Designing a minibinder for VapC20

VapC20 is an endonuclease that cuts 23S ribosomal RNA. Its sequence is: MNTKRLLLDTVFIQALLNRRDQYHFQSRAAFPMVREALEVWVTQAVLTEVGNALSGIDRSAAVQFIEQCYQTVNVRVVSVDRALLMRALRLYGSRQDKTWGLTDCISFAVMQEQGLLEALTADEHFVQAGYRALLLNP

The binding site spans helices and neighboring loops, mixing hydrophobic side chains with polar ones, including several arginines. The starting binder has 66 residues and meets the site with two helices. Its sequence is: NGGGGDDAERERIRQRAVAILSPLLEEAERNLSEALARDLPREVQSAAFRVELEVSFALTQAMHAR

Predicted complex (target, then binder):
């Protein structure tokens, strides 16, 4: 067991649950990091996107993954309440120079509030926001 | 006090769970890899994947049990 505190992004989870994703094997290889981490954070916005993305691919895997996030002791599912959404919207609206999606901004707001520095993702937006993207640079 | 004995018992149970689940995860990983390599029907691949996912999360829970 280690002391890492990680955030899970949509890119990682979609790759994990879709056997035809170009990052599927890399995501499976990275899943031990989720098992070993002290804390694994994921937002309901990310889980919702995963559910949508897997609708035509593997609905059962999406249901299973989402339910397990709520049942696994080192996993913290963050509800997107009004306060969190408003913080994310301020970031989203203030960065007219970026193409960051609102779901990314919700994740950035959680990472800032909780002091998280690393995310399981291949999304360059996390690097642009000042975080380490573990699938880009392990 | 009794707290020390309870902690030792919980740790023993946790270690046994990990010892049981680790080889099950390895088997599940092999079964999925085989299903993919042999291009078995999609339902078989999906079932193998869901088993691997279930065992993987069960191992995670056992590793963090307190």
């Amino acid at each position: 067991m280690n002391t890492k505190r990680l955030l899970l992004d949509t890119v990682f989870i979609q790759a994990l649950l879709n056997r035809r994703d170009q990052y599927h094997f890399q995501s499976r290889a990275a899943f031990p990091m989720v098992r070993e981490a002290l804390e694994v954070w994921v937002t309901q916005a990310v889980l919702t996107e995963v559910g949508n993305a897997l609708s035509g691919i593997d609905r059962s895997a999406a249901v299973q993954f989402i339910e397990q996030c709520y049942q696994t002791v080192n996993v913290r599912v963050v509800s997107v309440d009004r306060a969190l959404l408003m913080r994310a919207l301020r970031l989203y609206g203030s960065r007219q120079d970026k193409t960051w999606g609102l779901t990314d901004c919700i994740s950035f707001a959680v990472m800032q509030e909780q002091g998280l520095l690393e995310a399981l993702t291949a999304d360059e937006h996390f690097v642009q926001a000042g975080y380490r993207a573990l699938l880009l640079n392990p | 006090n009794g707290g020390g004995g309870d902690d030792a018992e919980r740790e023993r149970i946790r270690q046994r769970a990990v010892a049981i689940l680790s080889p099950l995860l390895e088997e599940a990983e092999r079964n999925l890899s085989e299903a993919l390599a042999r291009d078995l029907p999609r339902e078989v691949q999906s079932a193998a994947f869901r088993v691997e996912l279930e065992v993987s999360f069960a191992l995670t829970q056992a590793m963090h049990a307190r």

All structures and binding outcomes here are predictions, with no measured affinities behind them. Each variant is made from the best design so far, called the parent, and compared with it.

The H64Y variant is predicted to bind far more weakly than the parent. H64, on the binder's second helix, hydrogen-bonds to the target's N74 and the backbone of its R35 and A37. Tyrosine probably cannot reproduce that geometry, and the variant has no reliable placement on the target.

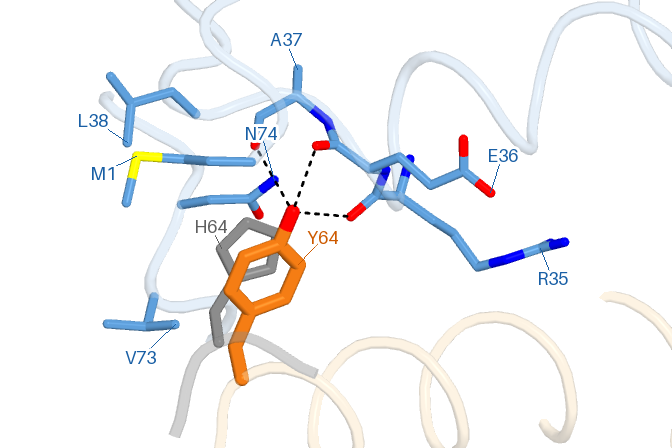
H64Y, with the old side chain in gray, the new in orange, and target residues including R35, A37 and N74 in blue. In every panel, a dashed line is a polar contact in that particular model; a bond that most other predictions lack is treated as absent in the text.

When H64L is applied instead, predicted binding weakens sharply. Leucine's side chain cannot form hydrogen bonds, and again no convincing complex emerges. Histidine stays.

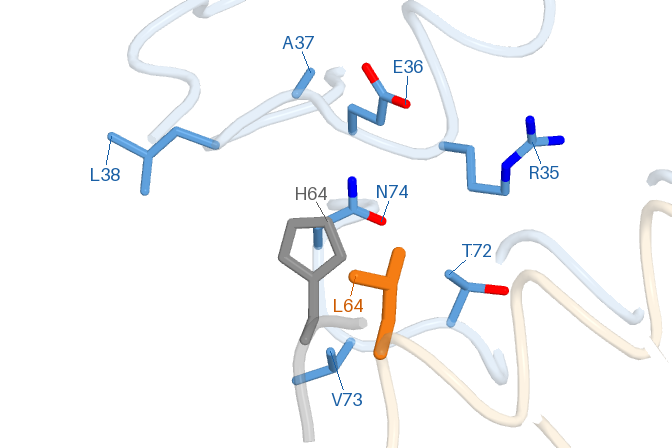
H64L beside target R35, A37, V73 and N74.

L36N seems to leave predicted affinity about intact. The first-helix leucine rests against target R19 and F25, whereas asparagine only grazes R19. Binder R50 gains a salt bridge to target D58 and contact with A61, which may compensate. The edit is not kept.

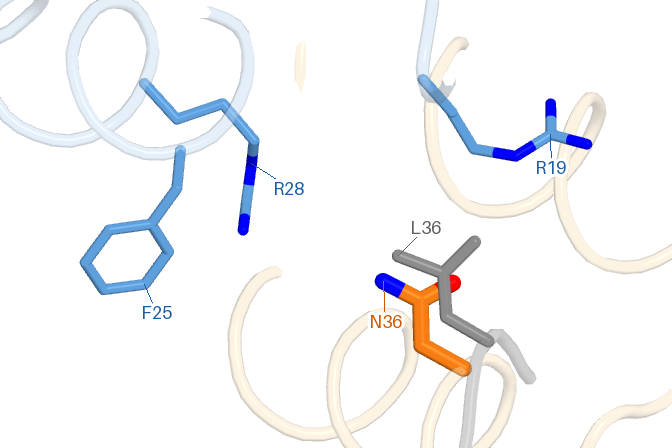
L36N near target R19, F25 and R28.

Modelling F57K with M63E suggests much poorer binding. In the parent, F57 nestles among target F31, F65, Q68 and T72, while M63 touches target M1, R35 and E36. Charge could be costly in either spot, but the variant's placement is uncertain and neither edit can be singled out.

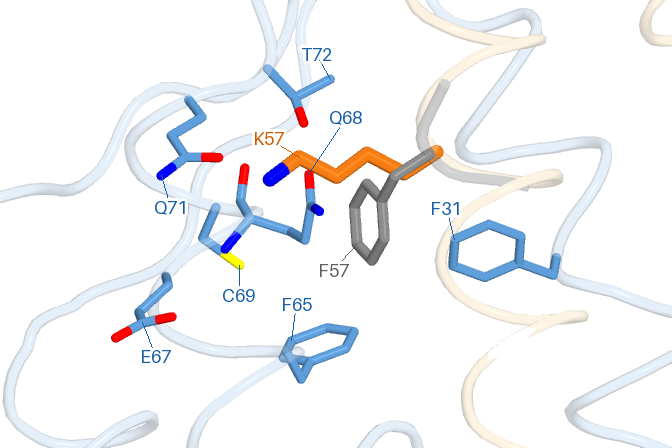
F57K overlaid on the parent's pose, near target F31, F65, Q68 and T72.

The L25D variant is computed to be a far weaker binder. L25, on the first helix, only brushes target R35, so its contacts do not explain why no dependable pose is found. Aspartate may disturb the binder's own fold.

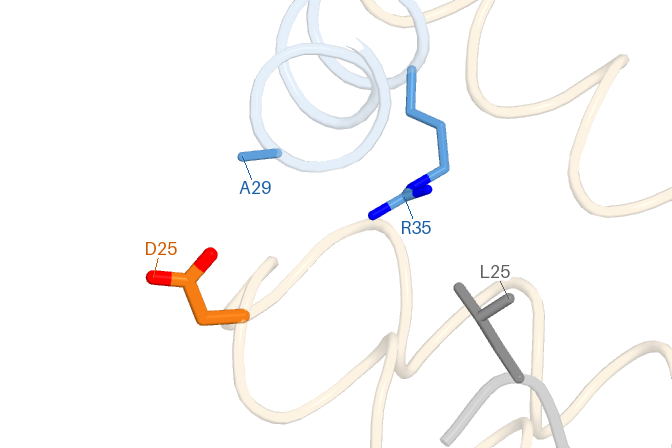
L25D overlaid on the parent's pose, near target A29 and R35.

With S33D applied, binding is expected to strengthen. This first-helix serine hardly reaches target R28, but negatively charged aspartate forms a salt bridge with it, a likely source of the gain. Binder R50 also pairs with target D58. This variant becomes the parent.

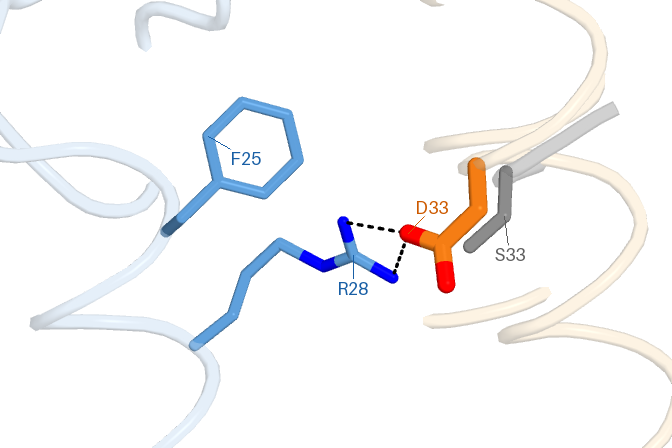
S33D beside target F25 and R28.

S46N with Q61Y seems to diminish predicted affinity greatly. On the second helix, position 46 trades its hydrogen bond to target D58 for one to R19. Tyrosine at 61 still touches target V73 but loses glutamine's bond to its backbone, and binder H64 loses its bond to the backbone of target A37. Those losses may be the cost, though the edits are not separated.

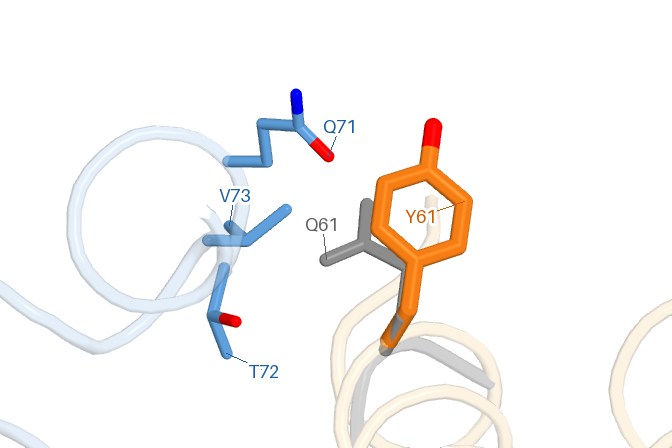
Q61Y beside target Q71, T72 and V73.

Modelling Q45D with S56W points to far poorer binding. In the parent's second helix, Q45 hydrogen-bonds to target R19, while S56 touches target F31 and bonds to R35. Shorter aspartate may fall out of reach, or tryptophan may crowd its neighbors; without a trustworthy pose, the cause stays open.

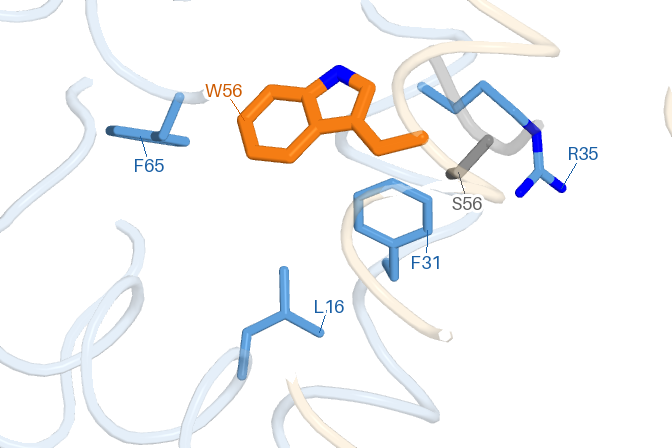
S56W among target L16, F31, R35 and F65.

The variant combining R50S and S56A is a stronger predicted binder than the parent. Position 50 gives up its salt bridge to target D58, but serine adds a hydrogen bond to target Q64 alongside the existing backbone one. Alanine at 56 keeps contact with target F31 while losing the bond to R35. Small side chains may let this helix sit more comfortably. Both edits carry forward.

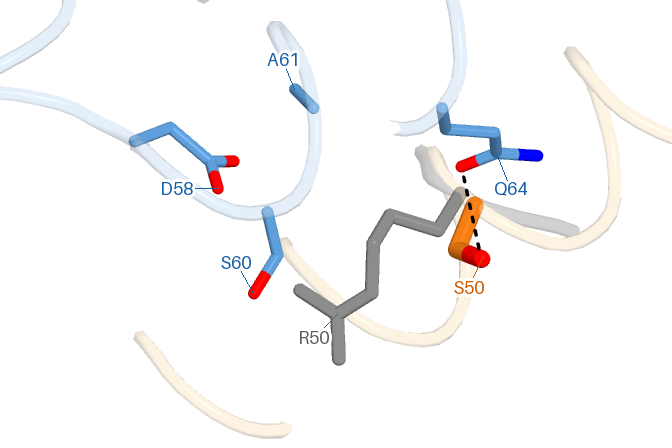
R50S near target D58, S60, A61 and Q64.

When L32W is applied, binding is expected to weaken greatly. The first-helix leucine leans on target R28, and tryptophan reaches R19 and H24 as well. Elsewhere, binder F49 loses target H24, and binder L53 shifts from target F65 to F31. The big ring may gain its contacts by unsettling nearby packing.

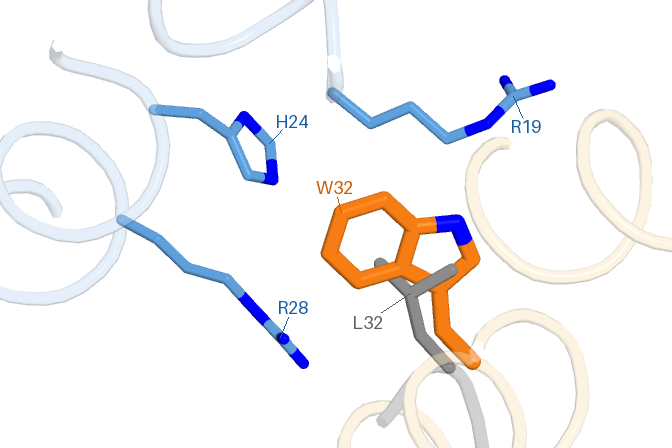
L32W beside target R19, H24 and R28.

D33E with A56N appears to leave computed affinity much the same. Glutamate preserves the salt bridge to target R28, and asparagine keeps contact with target F31 while restoring a hydrogen bond to R35. Binder E29 loses its backbone hydrogen bond with target R28, perhaps offsetting that. The parent stays.

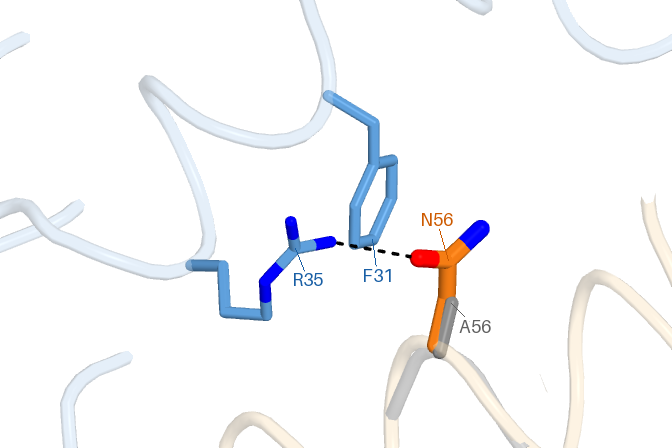
A56N beside target F31 and R35.

Modelling E29R with F49V suggests much poorer binding. The parent's E29 bonds with target R28, and its F49 lies against target L16, L17, H24 and A61. Arginine could repel R28, and valine could leave a gap, but there is no reliable complex to check either idea.

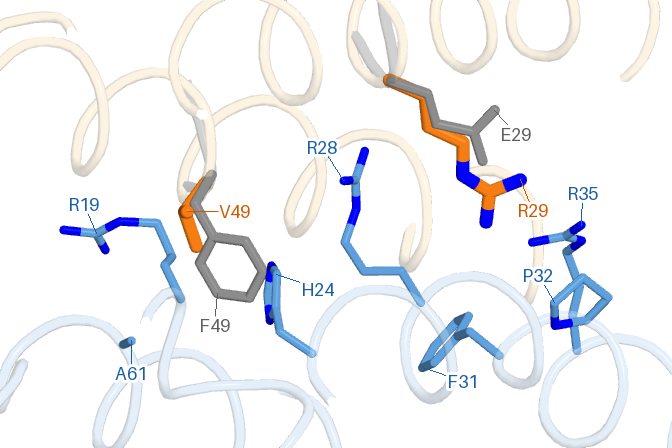
F49V and E29R overlaid on the parent's pose, near target R19, H24, R28 and A61.

The variant carrying F57I and M63L is predicted to bind far more weakly, and no clear pose emerges. Both positions remain hydrophobic, so shape probably matters. Isoleucine lacks the flat ring that meets target F31 and F65, and leucine lacks methionine's flexible reach toward target M1 and R35. Either could be responsible.

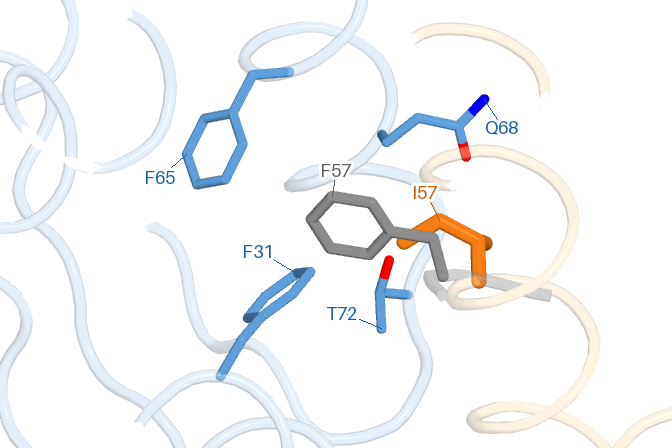
F57I among target F31, F65, Q68 and T72.

When R42D and F49L are applied, binding is predicted to strengthen. R42, on the second helix, puts positive charge near target R20; aspartate replaces that likely repulsion with salt bridges to R19 and R20. Leucine at 49 keeps target L17 and adds R19, leaving L16, H24 and A61. Binder L53 picks up target L16 and L17 and loses F65. Charge reversal is an appealing explanation, but it is not tested alone. Both edits join the parent.

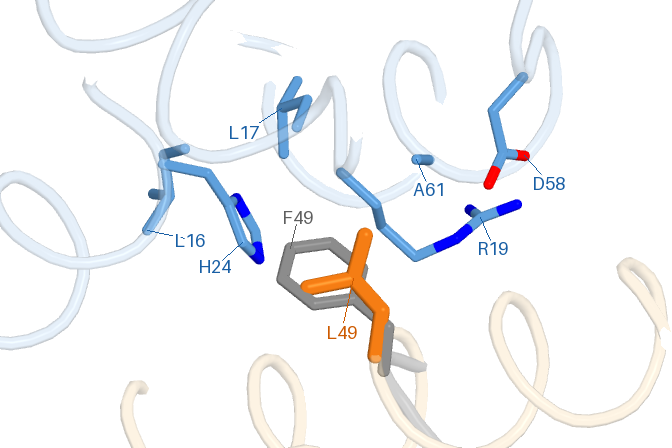
F49L near target L16, L17, R19 and H24.

L53Y seems to diminish predicted affinity. Tyrosine retains leucine's contacts with target L16 and L17 and adds a hydrogen bond to the L16 backbone, but loses Q64. The new bond may not repay the cost of fitting a larger ring in the middle of the interface.

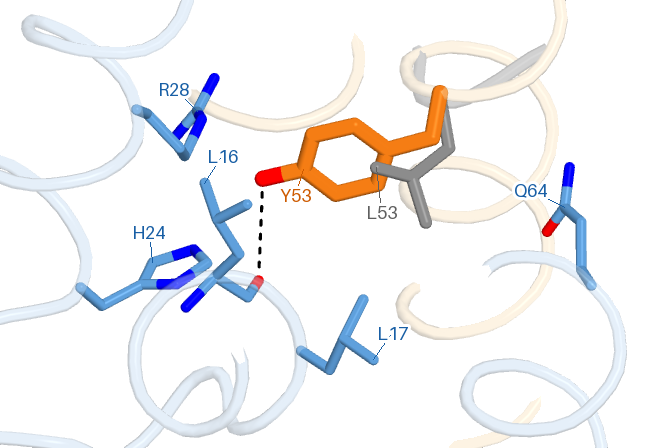
L53Y beside target L16, L17 and Q64.

Modelling H64L on the current parent suggests far poorer binding once more. This time a pose is available: leucine still touches target V73 and N74, but loses M1 and the hydrogen bonds to R35, A37 and N74. Binder Q61 gains a bond to the backbone of target Q71, apparently too little to compensate.

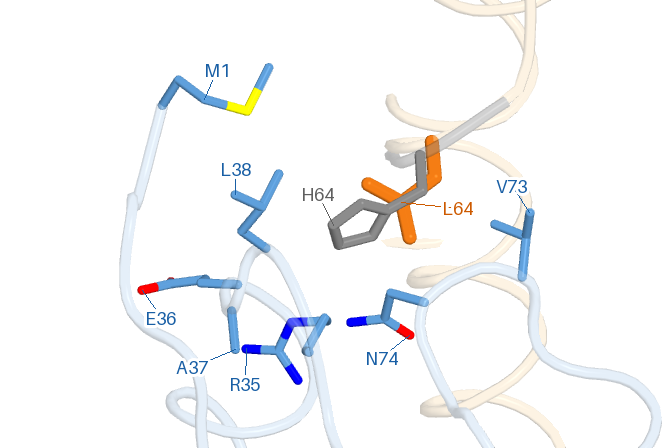
H64L near target M1, R35, A37, V73 and N74.

The best design overall carries S33D, R42D, F49L, R50S and S56A. It has a confidently modelled interface and is predicted to bind far better than the start. Its sequence is: NGGGGDDAERERIRQRAVAILSPLLEEAERNLDEALARDLPDEVQSAALSVELEVAFALTQAMHAR

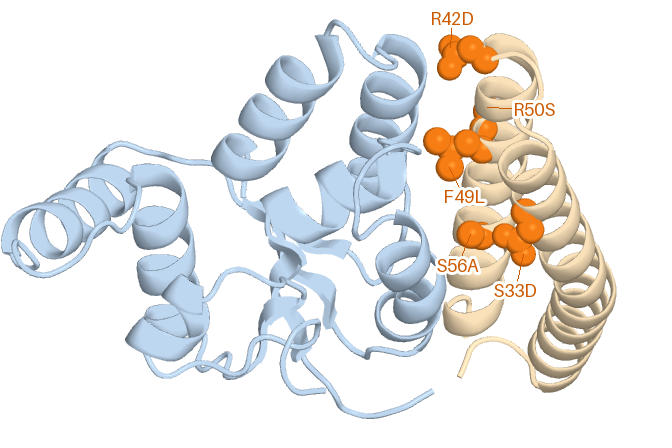
The final complex, with the target pale blue, the binder pale orange, and side chains that differ from the start as orange spheres.

The predictions favor a binder that meets VapC20's arginines with acidic side chains: aspartate or glutamate at 33 for target R28, and aspartate at 42 for target R19 and R20. They favor leucine over a large aromatic at binder positions 32 and 53. Paired edits also support leucine at 49, serine at 50, a small residue at 56, phenylalanine at 57 against target F31 and F65, and glutamine at 61 beside target V73.

The clearest preference is for histidine at binder position 64, hydrogen-bonded to the target's backbone and N74. The predictions argue against replacing it with leucine or tyrosine, putting aspartate at 25, changing F57 and M63 together, or adding bulk simply to touch more of the target.